# Shaping a minibinder for Msr2723

An arginine sits in a loop of Msr2723, a protein from Hyphomicrobiales, with threonines and a glutamate beside it and a partly nonpolar helical surface just beyond. What does a 75-residue minibinder need to fit this site?

Target sequence: MDRGPKKVAEPRPAPWRKRRNPMKQFHCGSLVPGCEWHTRADEEAEVMRRAVEHMRETHGETTIRETMIEAIRSRIEKVRDAA

Starting binder: SMNKEERLEELIEDFLKDYEEYGTSRLTFYVIVNLAREEKMDIEEVKEKFKEKLKGNKKALDYFLKNIDKFLKSQ

In silico complex, binder last:
Amino acid sequence: MDRGPKKVAEPRPAPWRKRRNPMKQFHCGSLVPGCEWHTRADEEAEVMRRAVEHMRETHGETTIRETMIEAIRSRIEKVRDAA
Amino acid sequence: SMNKEERLEELIEDFLKDYEEYGTSRLTFYVIVNLAREEKMDIEEVKEKFKEKLKGNKKALDYFLKNIDKFLKSQ
Repeated sequence: MDRGPKKVAEPRPAPWRKRRNPMKQFHCGSLVPGCEWHTRADEEAEVMRRAVEHMRETHGETTIRETMIEAIRSRIEKVRDAA
Repeated sequence: SMNKEERLEELIEDFLKDYEEYGTSRLTFYVIVNLAREEKMDIEEVKEKFKEKLKGNKKALDYFLKNIDKFLKSQ
């Protein structure tokens, strides 16, 4: 005897369960004292893109030189879970 | 690979370019002070290097010296 179709009675758990793929972050204050801006993203490249945009819009420089790119890149960190 | 003195000289050139083109150099300024901190360079030696490299540009040099003095007071 076959049973009827299986029913899905309950919603799935929330998708935000932790994985072993840590996000990346950049805190502008690590370069520009007093700036509270920061960002997090899955990929370093996206963190860099956002950081460069922030530097141009907030800190007034129109040319982001290779030396600034390197300074940002060296300060991109993996996000660690807090207690 | 560049040593810290060569990196500082490159940053001083970038600082001057920014100042001459835009009248400011805030981002390059912070890269310089962070390099000095990370490499444990004496800030007075950084000032002397700026004085040497920007000898012919009093406005740019005065701009740097004002900002570094302000930065040191706000630590």

Every structure and binding change here is computed, not measured, and reflects how a predictive model judges each variant's interface. Each variant is made from the working design, the best so far, and compared with it.

## E38R

The binder's E38, on helix 2, forms a salt bridge with target R75. Does E38R impair binding?

Prediction: Yes, severely. The model finds no convincing placement for the binder, probably because an attraction between opposite charges becomes a repulsion between arginines. E38 stays.

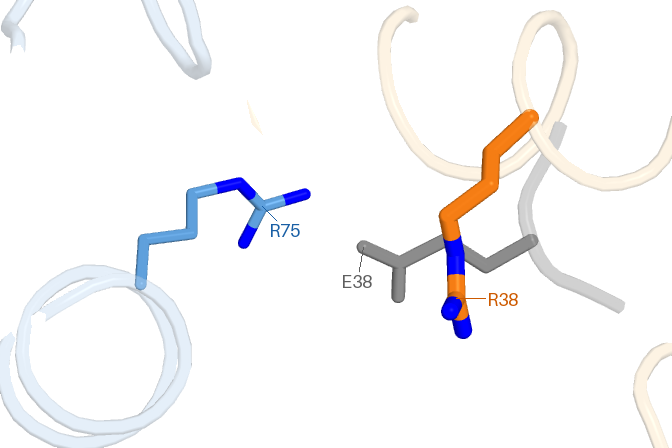
E38R beside target R75, with the old side chain gray, the new one orange and target residues blue. Each close-up shows one of several predicted models, with close polar atoms joined by dashes; the text goes by what most predictions agree on, which may be fewer bonds.

## D14M

On binder helix 1, D14 rests against target R65 and hydrogen-bonds to T67. Would you say D14M pushes affinity up or down?

Prediction: Far down, with no reliable docking. Methionine is longer, uncharged and a poor hydrogen-bond partner, so it likely cannot stand in for the carboxylate.

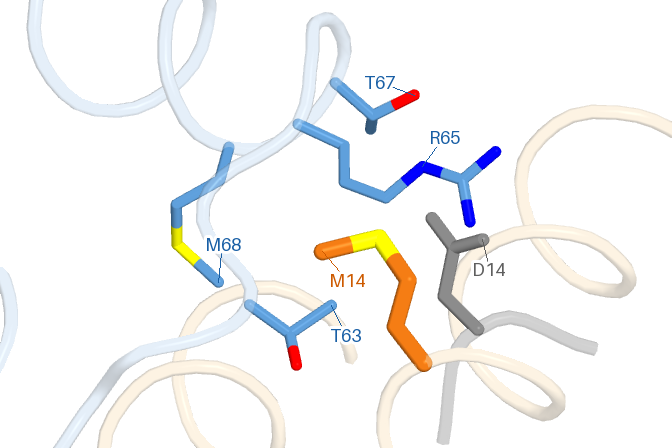
D14M with target T63, R65, T67 and M68.

## L27D

L27, on binder helix 2, nestles against target M55, H59 and M68. True or false: L27D would outperform the working design?

Prediction: False, it would badly underperform. The complex becomes uncertain, plausibly because aspartate gives up nonpolar contact and puts a charge between methionines.

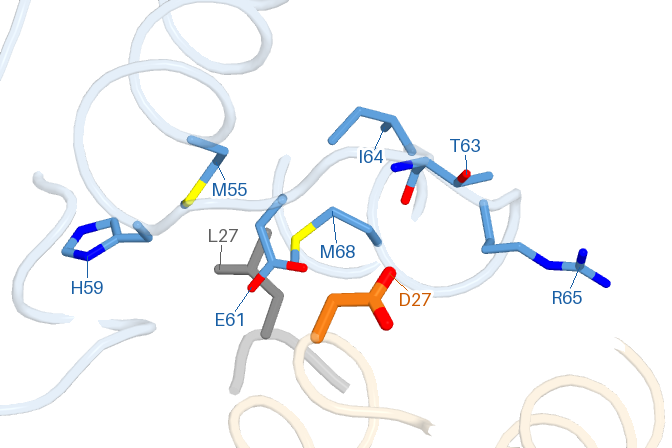
L27D with target residues including M55, H59 and M68.

## Y22R

Y22, on binder helix 1, touches target T62 and hydrogen-bonds to T63. Judge Y22R: does binding drop?

Prediction: No, it holds about steady. Arginine forms a salt bridge with target E61 but approaches the positive R65, while binder D14 gains packing against target T67. Gains and losses may cancel, and the working design keeps Y22.

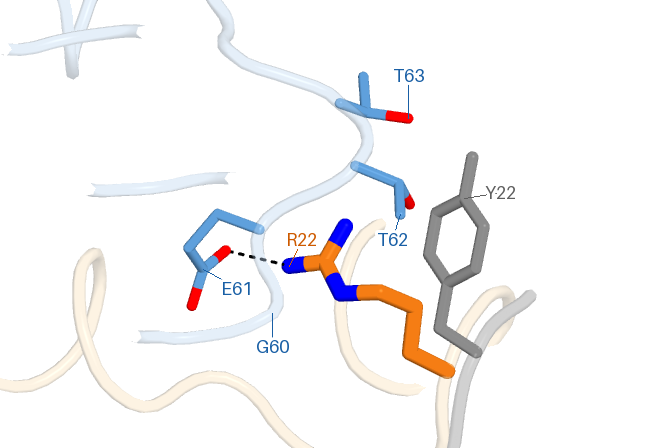
Y22R with target G60, E61, T62 and T63.

## K17E

The binder's K17, on helix 1, lies against target R65. Does reversing its charge with K17E impair binding?

Prediction: Yes, greatly, and no dependable arrangement emerges. Glutamate ought to attract arginine, so this contact does not explain the loss. Crowding another acid beside binder D14 and D18 is one possible cause.

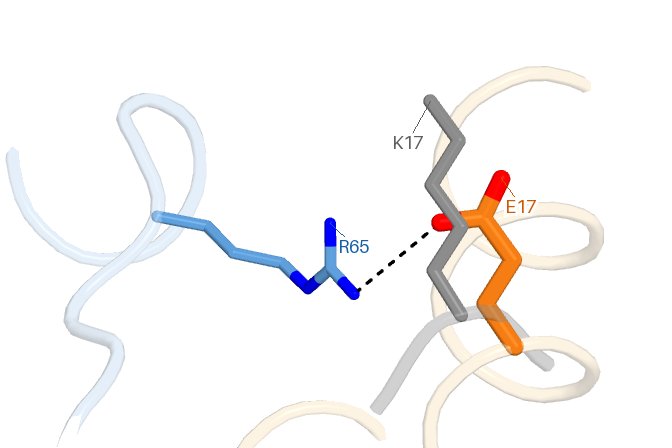
K17E beside target R65.

## V31E

V31, on binder helix 2, meets target M68 and A71. In your view, does V31E move affinity up or down?

Prediction: Down. The binder docks differently, and E31 has no lasting contact with the target. This nonpolar patch probably offers a carboxylate too little in exchange for the water it must shed.

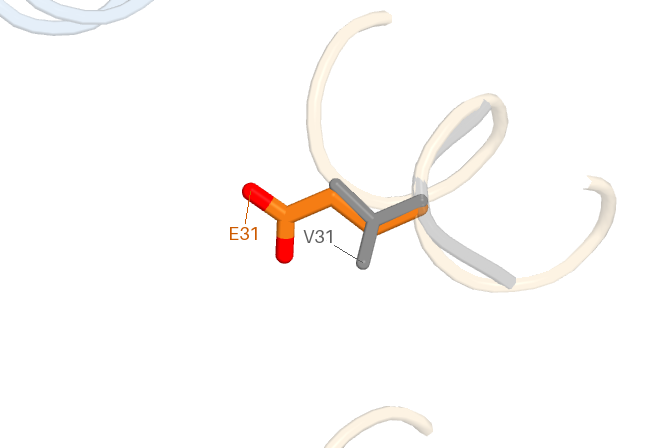
V31E, with the earlier binder overlaid on the variant's pose and no target residue near enough to draw.

## R26N

The binder's R26, on helix 2, only grazes target H59 and E61. True or false: R26N would bind better than the working design?

Prediction: False, it would bind far worse, with no clear placement. Such light contact hardly accounts for this, though arginine's long reach and attraction to E61 may matter.

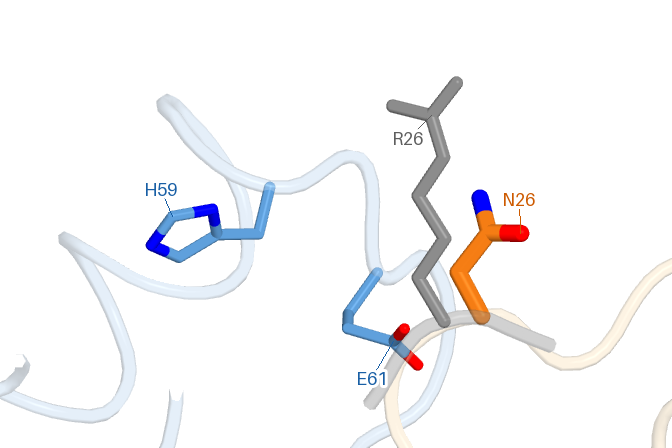
R26N with target H59 and E61.

## A36I

A36, on binder helix 2, makes no consistent contact with the target. Weigh up A36I: does binding fall?

Prediction: No, it climbs, and A36I enters the working design. I36 has no regular target partner either, but binder Q75 now touches target P33. The benefit may be indirect, perhaps through better packing within the binder.

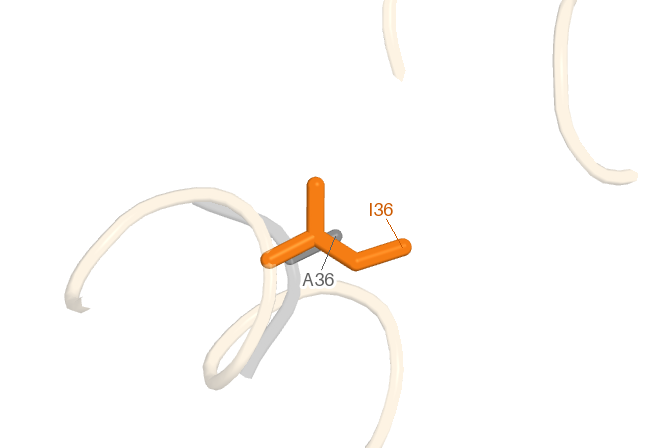
A36I, with no target residue close enough to show.

## V31L

The binder's V31 sits against target M68 and A71. Does lengthening it with V31L impair binding?

Prediction: No, it improves binding, and V31L is carried forward with A36I. The leucine contacts target T67 and M68. Its extra carbon probably fills the space better while keeping the surface nonpolar.

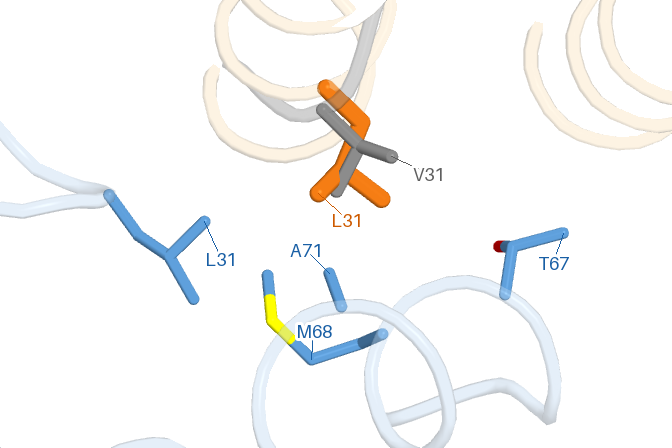
Binder V31L with the target's L31, T67, M68 and A71.

## Y22L

In the current working design, Y22 leans on target T62. Which way do you expect Y22L to push affinity?

Prediction: Down. Leucine only brushes target E61, T62 and T63, and binder R26 loses the salt bridge it now makes with E61. The shorter side chain seems less able to support this loop.

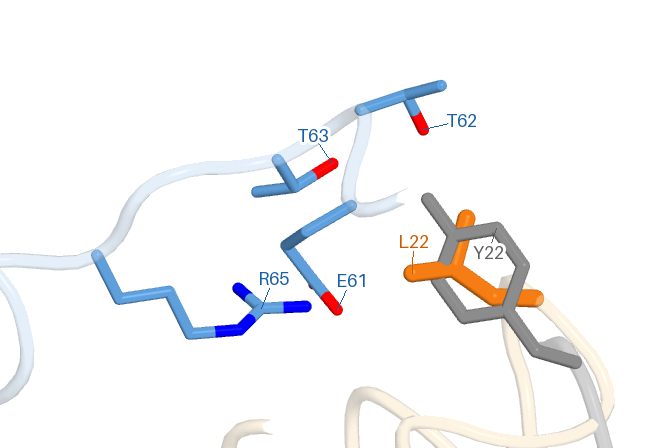
Y22L with target E61, T62, T63 and R65.

## D18V

D18, on binder helix 1, touches target T62 and forms a salt bridge with R65. True or false: D18V would beat the working design?

Prediction: False, it would fall far behind. The model cannot settle on a complex, likely because valine has no charge to pair with R65. It also suits helices rather poorly.

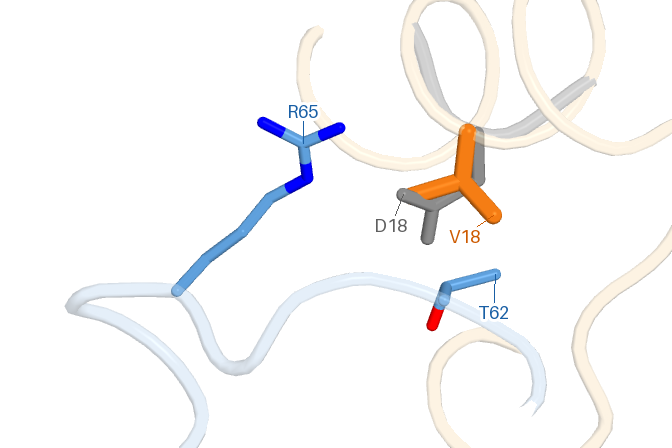
D18V, overlaid on the earlier design's pose, with target T62 and R65.

## K17Y

Binder K17 lies along target R65, bringing like charges close. Judge the uncharged replacement K17Y: does binding drop?

Prediction: Yes, sharply, and the docking is unreliable. Again the contacts offer no explanation. Since acidic and aromatic replacements both fare badly, lysine may help by balancing the binder's nearby acids.

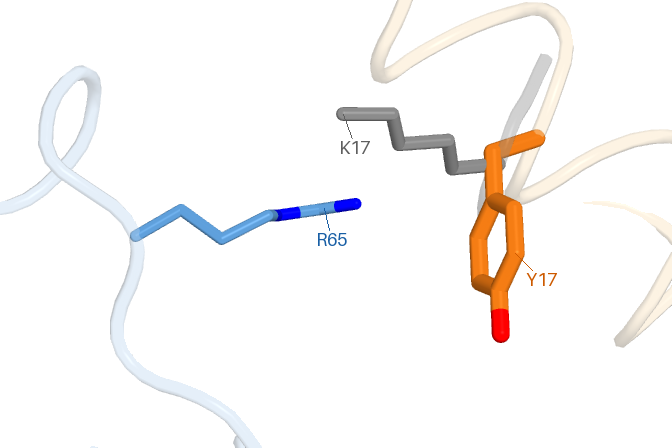
K17Y beside target R65.

## E10D

E10, on binder helix 1, contacts target T67. Does shortening it with E10D weaken binding?

Prediction: No, binding is left about intact. D10 scarcely reaches T67, and binder Q75 leaves target P33, suggesting that neither contact is crucial. The working design retains E10.

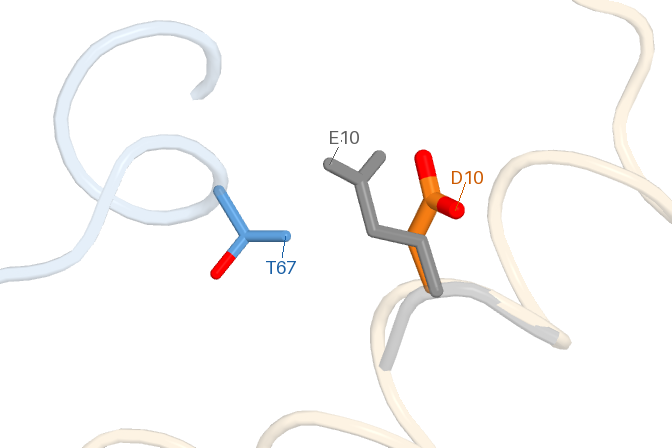
E10D beside target T67.

## Y22N

The ring of binder Y22 rests on target T62. What is your opinion: does Y22N raise or lower affinity?

Prediction: It lowers it greatly. Asparagine merely skims target T63. Binder S25 and L27 gain contacts with target E61, but R26 loses its bridge to that residue, and binder L27 and L31 part from target H59 and M68 respectively. Taken with leucine's loss and arginine's tie, this suggests the position needs reach.

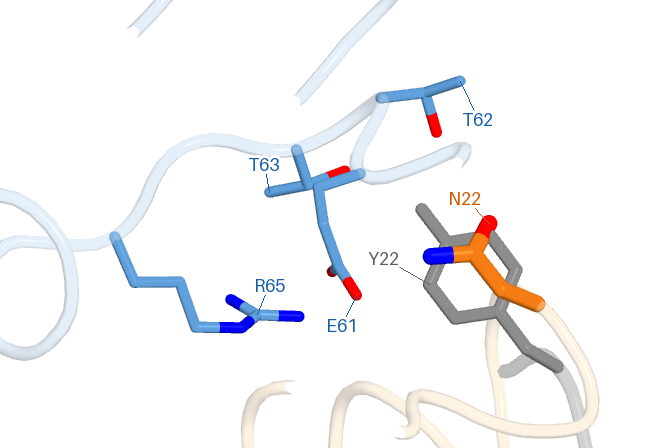
Y22N with target E61, T62, T63 and R65.

## L27F

Binder L27 now fits against target H59 and M68. True or false: L27F would outperform the working design?

Prediction: False, it would do much worse, with no trustworthy bound structure. Nonpolar character alone seems insufficient, and the rigid ring may be too bulky here.

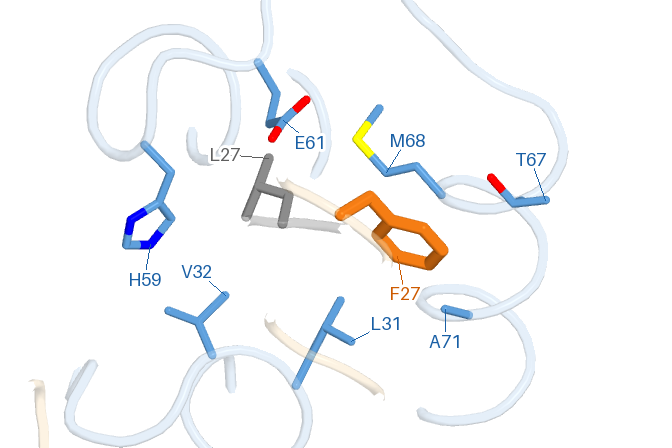
L27F with target residues including V32, H59 and M68.

## Q75V

Q75, the binder's last residue, lies outside the helices and touches target P33. Consider Q75V: does binding drop?

Prediction: No, it rises, and Q75V joins the working design. Valine keeps no regular hold on the target, while binder Y22 gains contact with target T63. Any benefit looks indirect, and the contacts leave its cause unclear.

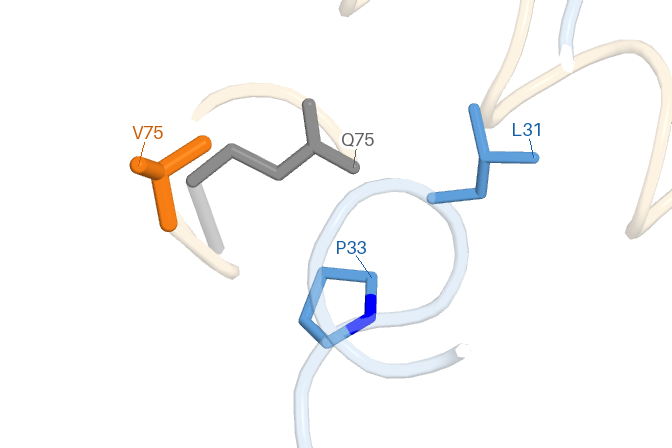
Q75V with the target's L31 and P33.

## L31N

The binder's L31 presses against target T67 and M68. Does the similarly sized but polar replacement L31N impair binding?

Prediction: Yes, badly. The binder shifts, and N31 only grazes the target's L31 and R75. Binder Y22 picks up target R65, and L27 picks up T67 and A71, but binder E10 and L11 leave T67 and D14 leaves R65. As with glutamate, a polar group seems ill suited to this patch.

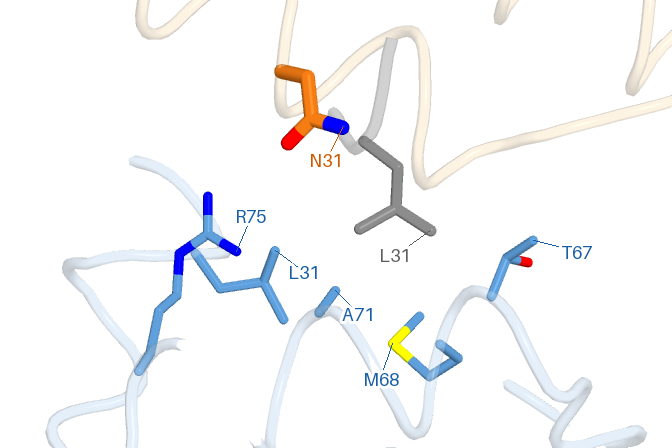
Binder L31N with the target's L31, T67, M68, A71 and R75.

## D18Y

Binder D18 pairs with target R65 and touches T62. Do you think D18Y sends affinity up or down?

Prediction: Steeply down, leaving the binder's position unresolved. Both small valine and large tyrosine suffer here, which points to the lost negative charge more than to size.

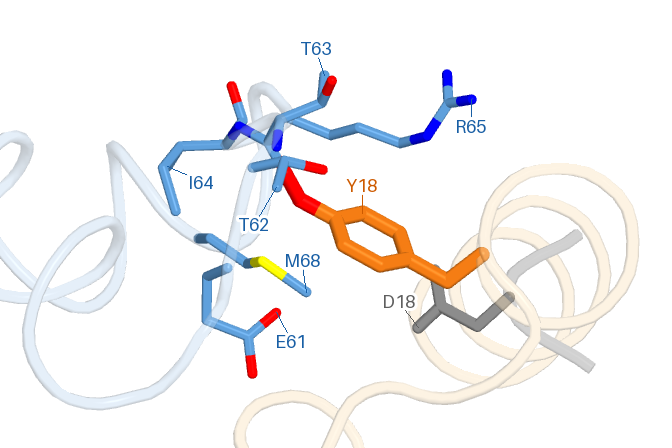
D18Y with target residues including T62, T63 and R65.

## L27R

Binder L27 contacts target H59 and M68, with the acidic E61 nearby. True or false: L27R would outdo the working design?

Prediction: False, it would trail far behind, without a credible docking. Acidic, aromatic and basic replacements all lose heavily, so the spot appears to want both leucine's shape and its nonpolar surface.

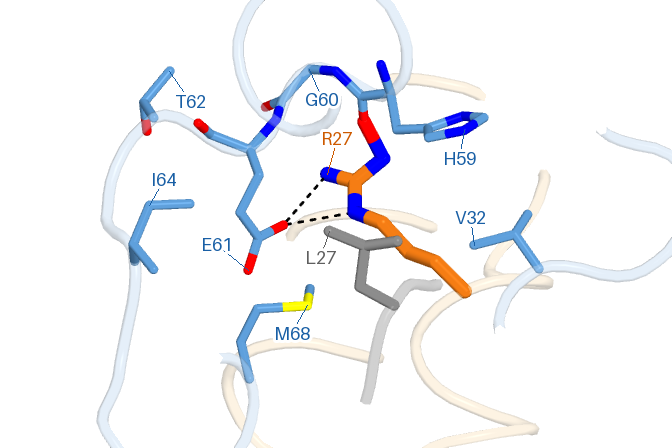
L27R with target residues including H59, E61 and M68.

## A36I+V31L+Q75V

The best design overall carries A36I+V31L+Q75V. It is predicted to bind far better than the start, with a confidently modelled interface.

Final binder: SMNKEERLEELIEDFLKDYEEYGTSRLTFYLIVNLIREEKMDIEEVKEKFKEKLKGNKKALDYFLKNIDKFLKSV

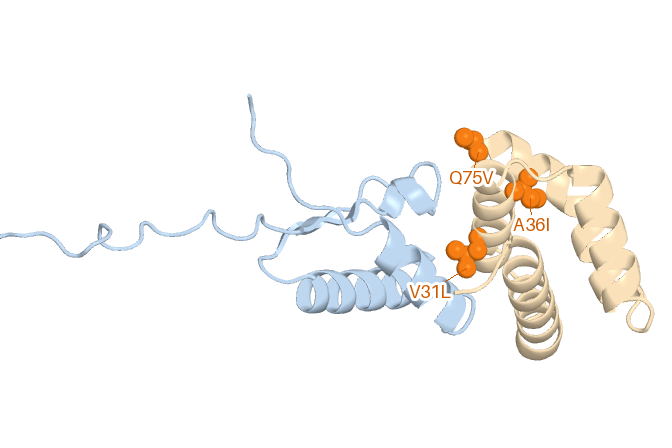
The whole final complex, with the target pale blue, the binder pale orange and side chains that differ from the start as orange spheres.

What, then, does this target want? The predictions favor a nonpolar center with matched charges around it. At the center, leucines at binder positions 27 and 31 share target M68. Around them, binder D14 hydrogen-bonds to target T67, while binder D18, R26 and E38 pair with target R65, E61 and R75 respectively. Binder position 22 prefers a far-reaching side chain, such as tyrosine or arginine, against the target loop.

The predictions also favor binder K17, I36 and V75, for reasons the contacts do not settle, while position 10 accepts either acid. Binder L11, E21, T24 and Y30 touch the target too, but no variant tests them.

The changes to avoid, on these predictions, are charge or an aromatic ring at binder position 27, polar groups at 31, shorter side chains at 22, and removing or reversing the charges at 14, 17, 18, 26 and 38.